# Substitutions in a nanobody against a Verrucomicrobiaceae lipocalin

The target is an apolipoprotein D and lipocalin family protein from Verrucomicrobiaceae: MKHPPLRTVSHVDLQRYMGDWYVFANIPYSLEKDKVGTLDRYALRPDGKLDNIFLFRRKTLDAPLEQWKGTAWIHNTETNAEWRVQFIWPFRVPYLIIDLDKDYQWSVVGYPNRKLAWVLSRKPALDDATYQEILQRLKEQGYDPAKLQKVPQNIH

The starting nanobody is: QVQLQESGGGLVQPGGSLRLSCAASGSTSGITGVGWYRQVPGKERELVATITRDDKTYFADSARGRFTISRGNAKNTVYLQMNNLKPEDTAVYYCWSFDTGDDISITWGQGTQVTVSS

Here is the predicted structure of the unmutated complex.
Amino acid sequence: MKHPPLRTVSHVDLQRYMGDWYVFANIPYSLEKDKVGTLDRYALRPDGKLDNIFLFRRKTLDAPLEQWKGTAWIHNTETNAEWRVQFIWPFRVPYLIIDLDKDYQWSVVGYPNRKLAWVLSRKPALDDATYQEILQRLKEQGYDPAKLQKVPQNIH
Amino acid sequence: QVQLQESGGGLVQPGGSLRLSCAASGSTSGITGVGWYRQVPGKERELVATITRDDKTYFADSARGRFTISRGNAKNTVYLQMNNLKPEDTAVYYCWSFDTGDDISITWGQGTQVTVSS
């Protein structure tokens, strides 16, 4: 049986959302599971698209820094909470902002099938009480919060 | 889990043609695209061509007009028809697939050598 549509936040201020987001935790998946110290950097372009730079290290935090360059665009301009992201031309994947801090200090990104999620933070850390509240809200949207794993991050 | 098997490489004279095949097996229902990259030793892999699930085709500039990409009757096989081959087309050609079903993943084949020499 198909899931109901994943609910996004009602509105995102794109200017406030730009900049760096550490991946504090995610549901591991093939393209990201071997990477640590992960961070997404967003910049709004004059044409309304977004630059998305994904920064990472392979396997350990002392590995060389690498990056992938991608593009995103806003799929639903009424909310700005549904993007399409492309790192491998011409393939676009959904990016759904399903929970967002009122002060833009953390964000939760979902995927329609509920098998992928990212907890993003402006810092490489996030206090545990906040993280537990995020996990509870993910559960209310049909996620299994036990599948989220914290991503090793460089605090220096 | 997806497995990719390439075939069809070989030695050909300049101006000749080759047809590469890529057969996908395993859990293929989530594949959104299949395509070809090539690699000259000591250089990065470069895109050659892609065909999407909805049969749209995309080509690198070096391939446009000389190469075509198509899907076989069984839908799990993709062909790269390479015409008017040039020595600079000499490379190992890799099939790859992009899956966005239950996972977001890339699968690579083992590669097939194409050599264009007089």
């Amino acid at each position: 049986m198909k899931h109901p549509p994943l609910r996004t936040v009602s509105h995102v201020d794109l200017q406030r959302y730009m900049g760096d987001w550490y991946v504090f935790a995610n549901i591991p998946y093939s393209l990201e599971k071997d990477k640590v110290g992960t961070l997404d950097r967003y910049a709004l372009r004059p044409d309304g698209k977004l630059d998305n730079i994904f920064l990472f290290r392979r396997k350990t935090l002392d590995a060389p820094l690498e990056q992938w360059k991608g593009t995103a665009w806003i799929h639903n301009t009424e909310t700005n909470a549904e993007w399409r992201v492309q790192f491998i031309w011409p393939f676009r994947v959904p990016y759904l902002i399903i929970d967002l801090d009122k002060d833009y200090q953390w964000s939760v990104v979902g995927y329609p099938n509920r098998k992928l999620a990212w907890v993003l933070s402006r810092k490489p850390a996030l206090d545990d009480a906040t993280y537990q509240e995020i996990l509870q809200r993910l559960k209310e949207q049909g996620y299994d919060p036990a599948k989220l794993q914290k991503v090793p991050q460089n605090i220096h | 889990q997806v497995q990719l098997q390439e075939s069809g490489g070989g030695l050909v004279q300049p101006g000749g043609s080759l047809r590469l095949s890529c057969a996908a097996s395993g859990s293929t229902s989530g594949i959104t695209g299949v395509g070809w990259y090539r690699q000259v030793p000591g250089k990065e892999r470069e895109l050659v061509a892609t065909i999407t699930r909805d049969d749209k085709t995309y080509f690198a500039d070096s391939a446009r007009g000389r190469f075509t990409i198509s899907r076989g009757n069984a839908k799990n096989t993709v062909y790269l028809q390479m015409n008017n081959l040039k020595p600079e087309d000499t490379a190992v050609y890799y099939c790859w697939s992009f899956d966005t079903g239950d996972d977001i993943s890339i699968t690579w084949g083992q590669g097939t050598q194409v050599t264009v020499s007089s």

Numbering runs sequentially along each chain, without an antibody scheme. The site includes a hydrophobic target loop, I88 to F91, which the binder's CDR2, CDR3 and framework L47 touch. CDR3 also reaches target Y29, S30 and L31 and the loop bearing Y111, N113, K115 and L116. All structures and outcomes here are computed, not measured.

## F98W/I106L

Problem: How does F98W/I106L, in CDR3, compare with the starting design?

Solution: It scores below the start, which remains the current lead. The larger W98 keeps target I88 and F91 but trades V93 for L31, while L106 retains isoleucine's partners. Binder L47 loses target W89, suggesting a less snug fit around the hydrophobic loop.

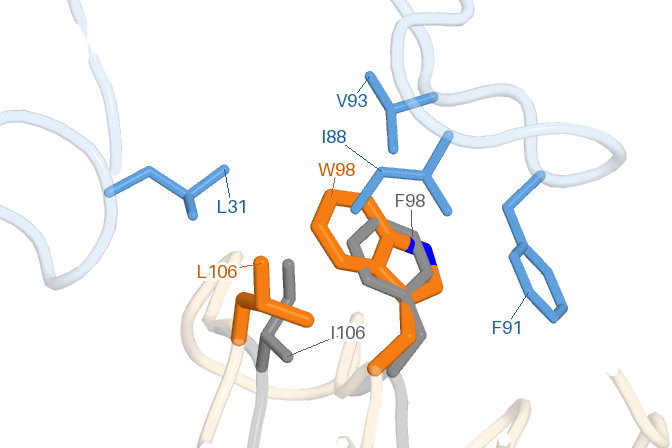
F98W/I106L beside target L31, I88, F91 and V93, with old side chains gray, new ones orange and target residues blue. Throughout, dashed lines are the polar contacts of just the one model drawn; the description keeps to bonds found in a majority of the models.

## T100Y/D103A/I104T/S105I

Problem: What does T100Y/D103A/I104T/S105I do in CDR3?

Solution: The candidate scores far below the current lead and cannot be placed reliably. Alanine lacks the carboxylate that D103 offers target S30, and threonine is smaller and more polar than I104, which lies against target Y29, L31, Y111 and L116. Either loss may matter.

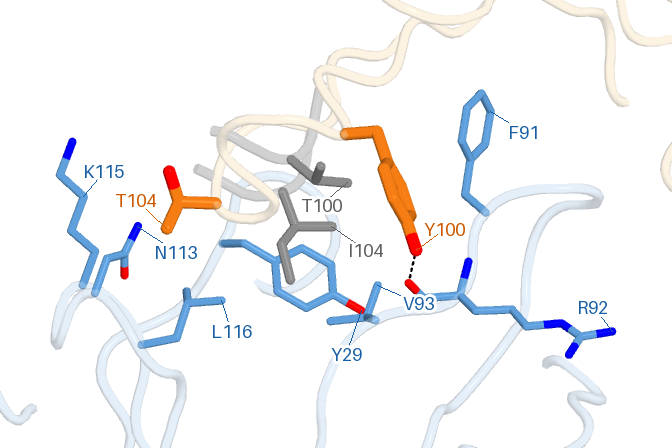
I104T and T100Y near target Y29, F91, V93 and L116.

## G33I/I106R

Problem: How does the binder fare with G33I in CDR1 and I106R in CDR3?

Solution: It scores far below the current lead, with an uncertain pose. Arginine brings charge where I106 meets the hydrophobic target L31 and I88, and isoleucine may crowd the spot where G33 grazes target F91.

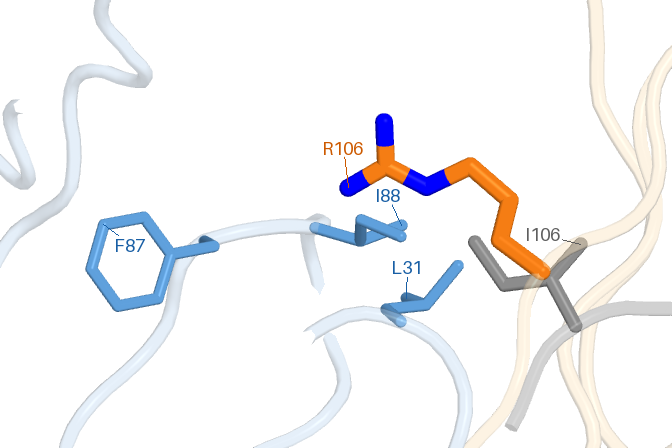
I106R with target L31, F87 and I88.

## T52N/Y58D/F59I/I104F

Problem: What follows from T52N/Y58D/F59I/I104F, spanning CDR2 and CDR3?

Solution: The score falls far below the current lead's, and no dependable complex emerges. Binder T52 rests against target F91, and binder Y58 against target W89 and P90. Asparagine and aspartate plausibly suit these nonpolar partners less, though the simultaneous changes obscure the cause.

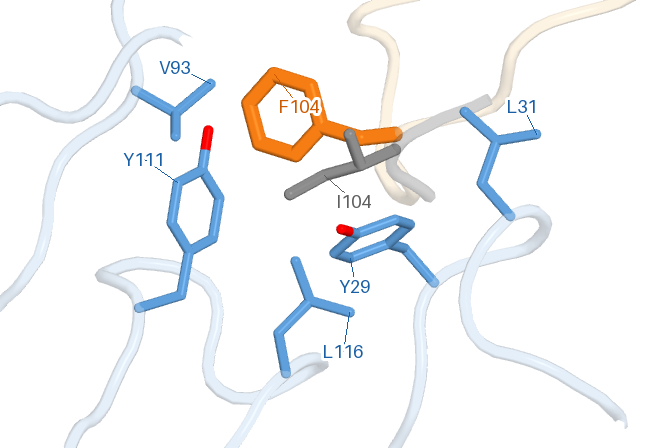
I104F among target Y29, L31, V93, Y111 and L116.

## T32Y/Y58W

Problem: Where does T32Y/Y58W, enlarging residues in CDR1 and CDR2, place the design?

Solution: Far below the current lead, with its position on the target unresolved. Binder T32 only brushes target F91, while binder Y58 already covers W89 and P90. One or both new rings may be too bulky.

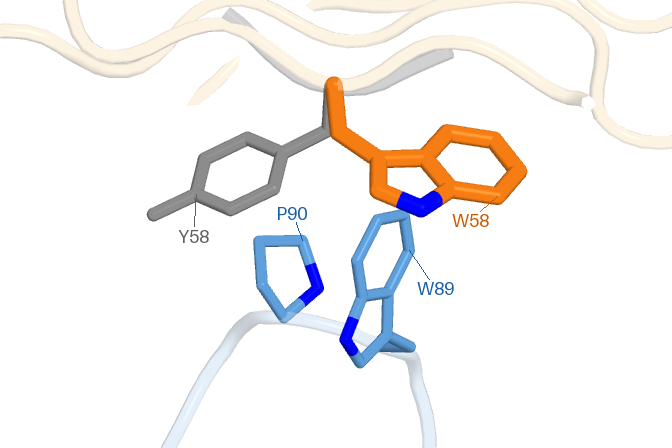
Y58W beside target W89 and P90, with the variant laid onto the earlier pose.

## T52Y/W96Y/I104L/I106L

Problem: How does T52Y in CDR2 perform alongside W96Y/I104L/I106L in CDR3?

Solution: This candidate scores far below the current lead and yields no trustworthy pose. Binder T52 and W96 both touch target F91, so enlarging one and shrinking the other may spoil the fit. The leucines preserve hydrophobicity but alter branching near target L31.

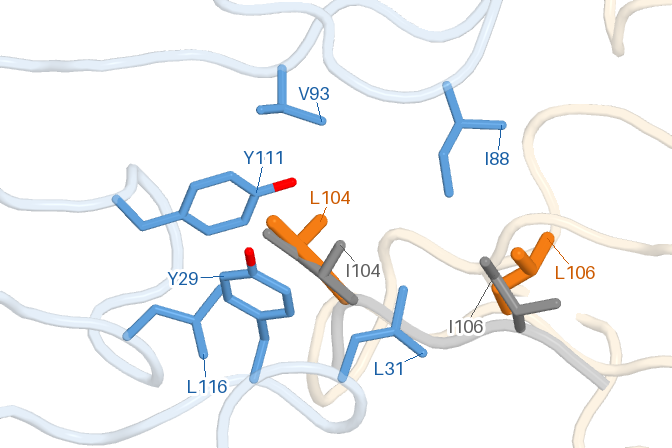
I104L and I106L with target Y29, L31, I88 and L116.

## T100L/D102T/I104L/S105Y

Problem: What is the effect of T100L/D102T/I104L/S105Y in CDR3?

Solution: It scores far below the current lead, and its docking is uncertain. Threonine cannot make D102's salt bridge with target K115, and tyrosine adds bulk where S105 skims target S30 and L31. No single substitution can be blamed.

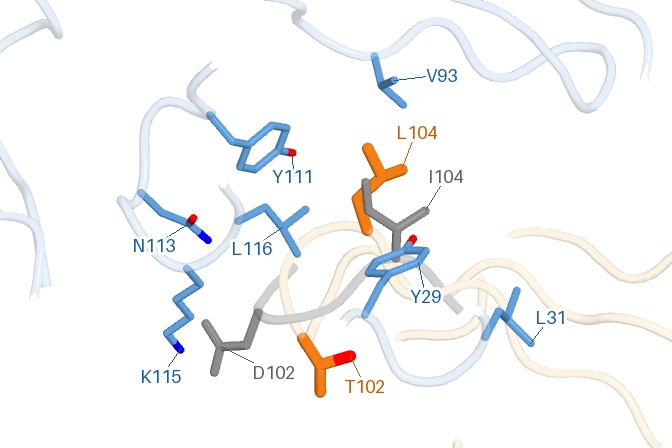
I104L and D102T near target Y29, Y111, K115 and L116.

## T32D/F98L/G101A/D103E

Problem: How does T32D in CDR1 fare with F98L/G101A/D103E in CDR3?

Solution: The candidate scores above the start and becomes the current lead, carrying all four substitutions forward. Binder D32 now lies against target F91, and the smaller L98 keeps F91 while releasing I88 and V93. Binder A101 and E103 have no steady partners, losing their predecessors' hydrogen bonds to target N113 and S30.

Elsewhere, framework E44 gains a hydrogen bond to target Q67 and a salt bridge with K69. These may offset the losses, but the contacts do not reveal which substitution helps.

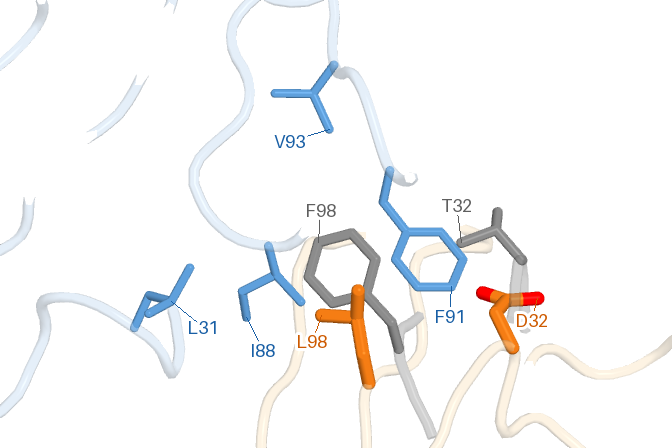
F98L and T32D with target L31, I88, F91 and V93.

## Y58S/L98V/S105D/I106Y

Problem: What happens with Y58S in CDR2 and L98V/S105D/I106Y in CDR3?

Solution: The design scores far below the current lead. The small binder S58 keeps target W89 but loses P90, and binder L47 loses W89, suggesting poorer coverage of that loop. Binder V98 still touches target F91, while Y106 exchanges target L31 for Y29.

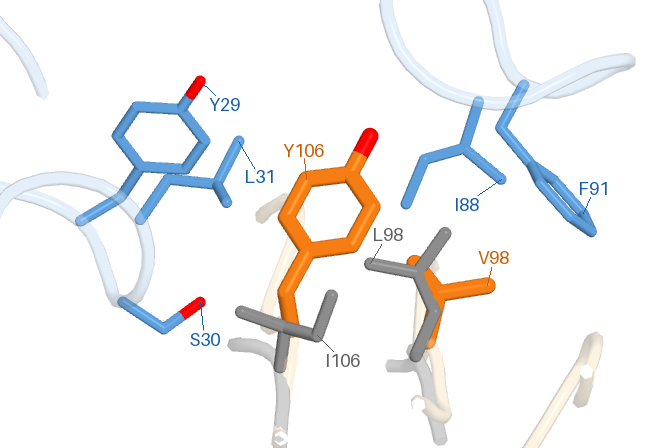
I106Y and L98V beside target Y29, L31, I88 and F91.

## Y58Q/F59V/S105M/I106L

Problem: How does Y58Q/F59V/S105M/I106L, across CDR2 and CDR3, compare?

Solution: It scores below the current lead. Binder Q58 loses target P90, and L106 loses L31 while keeping its backbone hydrogen bond to S30. Framework L47 and E44 also stop resting against target W89 and K69, respectively. Thinner packing may explain the decline.

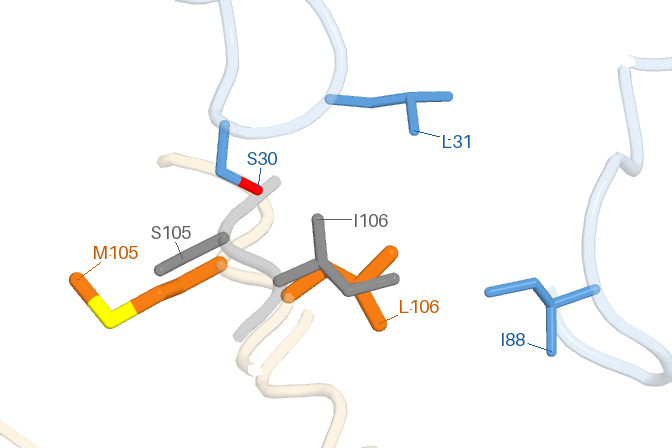
I106L and S105M with target S30, L31 and I88.

## D102K/I104F

Problem: What does D102K/I104F do in CDR3?

Solution: It scores above the current lead and replaces it, so both substitutions stay. Binder K102 has no steady contact, giving up aspartate's salt bridge with target K115. Binder F104 keeps target Y29 and V93, leaves L116, and adds F91, R92, P94 and Y111, while its backbone hydrogen bond moves from S30 to Y29. Binder W96 and T100 also meet target F91, and E103 reaches Y111.

The broad ring plausibly fills this largely nonpolar patch better, but its effect is not isolated from D102K. I104F also appears in an earlier candidate that scores far below the start, so context matters.

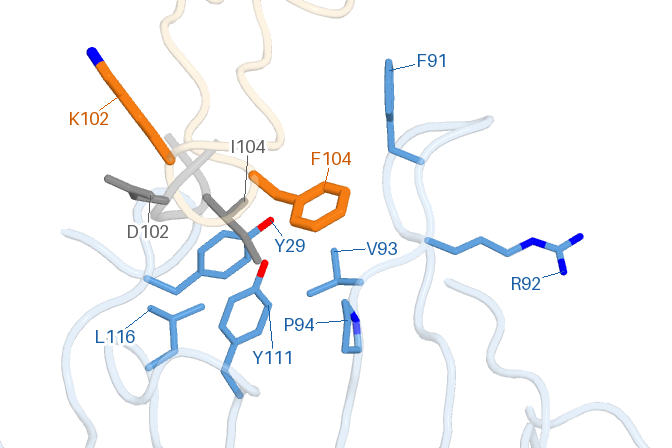
I104F and D102K near target Y29, F91, V93, P94 and Y111.

## G33D/F104M

Problem: Where does G33D in CDR1, paired with F104M in CDR3, leave the binder?

Solution: It ends up far below the current lead, without a reliable pose. Flexible methionine lacks the flat ring that F104 sets among target Y29, F91 and Y111, and D33 introduces charge near target F91.

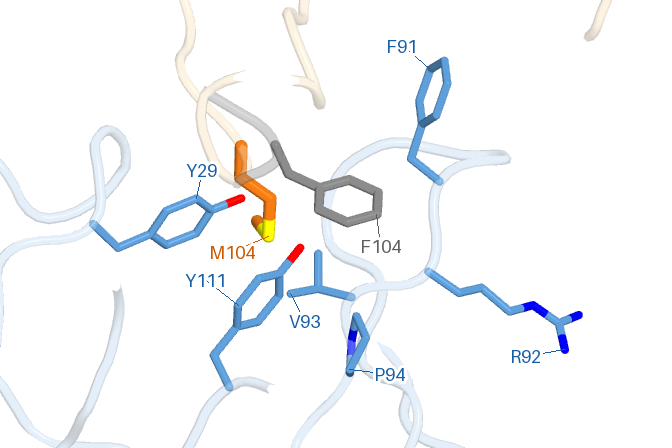
F104M with target Y29, F91, V93 and Y111, the variant laid onto the earlier pose.

## Y58G/L98Y

Problem: How does Y58G in CDR2 combine with L98Y in CDR3?

Solution: The pair scores far below the current lead, leaving the complex ill-defined. Glycine removes the side chain covering target W89 and P90, and tyrosine may fit less well than L98 beside target F91.

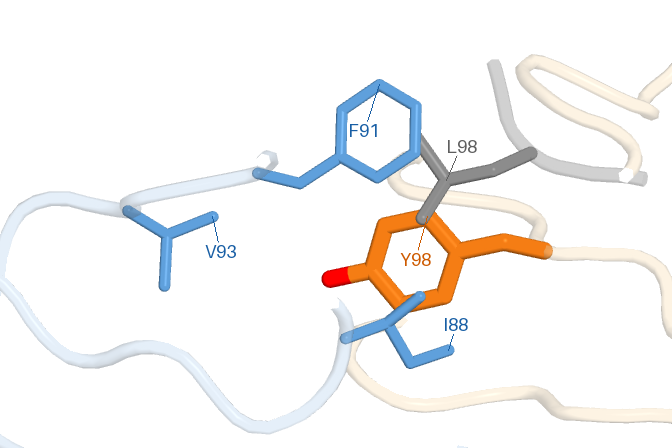
L98Y with target I88, F91 and V93.

## Y58V/E103W

Problem: What results from Y58V in CDR2 and E103W in CDR3?

Solution: The candidate scores far below the current lead, and its pose shifts. Binder V58 still touches target W89 and P90. Binder W103 keeps target Y111 but abandons N113, K115 and L116 for Y29, V85, V93 and W118, while framework E44 loses target Q67. The new hydrophobic contacts apparently fail to compensate for the lost hydrogen bonds and altered fit.

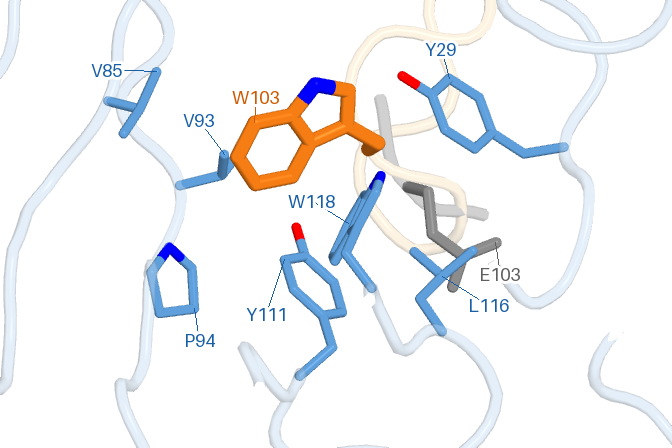
E103W near target Y29, V85, V93, Y111 and W118, with the old binder laid onto the new pose.

## D32T/A101G/E103D/F104I

Problem: How does D32T/A101G/E103D/F104I, restoring starting residues in CDR1 and CDR3, perform?

Solution: It scores far below the current lead, with no credible placement. Isoleucine removes F104's ring, and the shorter aspartate may miss E103's hydrogen bond to target N113. Only F98L and D102K remain, so their value appears to depend on the accompanying substitutions.

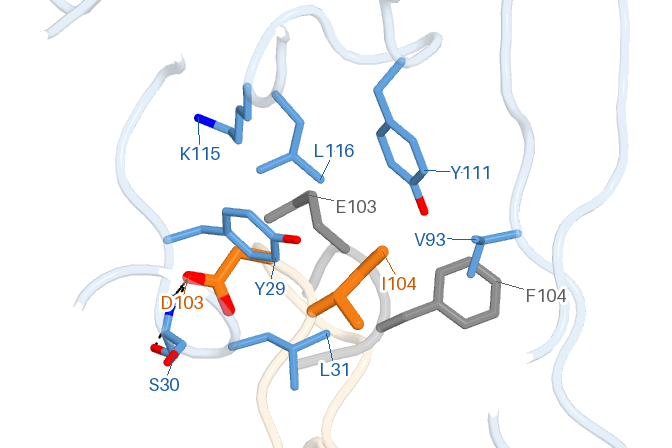
F104I and E103D with target Y29, S30, Y111 and K115.

## What this target wants

The best design carries T32D/F98L/G101A/D102K/D103E/I104F and scores far above the start, with a confidently predicted interface: QVQLQESGGGLVQPGGSLRLSCAASGSTSGIDGVGWYRQVPGKERELVATITRDDKTYFADSARGRFTISRGNAKNTVYLQMNNLKPEDTAVYYCWSLDTAKEFSITWGQGTQVTVSS

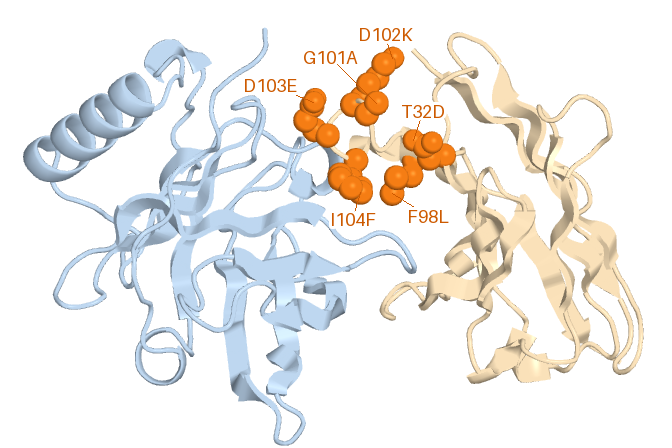
The final complex, with the target pale blue, the binder pale orange and side chains differing from the start as orange spheres.

The predictions favor hydrophobic coverage of target I88 to F91 by binder L47, Y58, W96 and L98, supported by T50, T52 and T100. In this background they favor an aromatic ring at binder 104, between target Y29, F91 and Y111, and isoleucine at 106 against L31 and I88. Glutamates supply hydrogen bonds, from binder E103 to target N113 and from E44 to Q67. The salt bridge from binder 102 appears dispensable.

The predictions argue against replacing binder Y58 or I106, adding a side chain at G33, or putting tryptophan at 103. Every candidate changes several residues, so these preferences are inferences from combinations.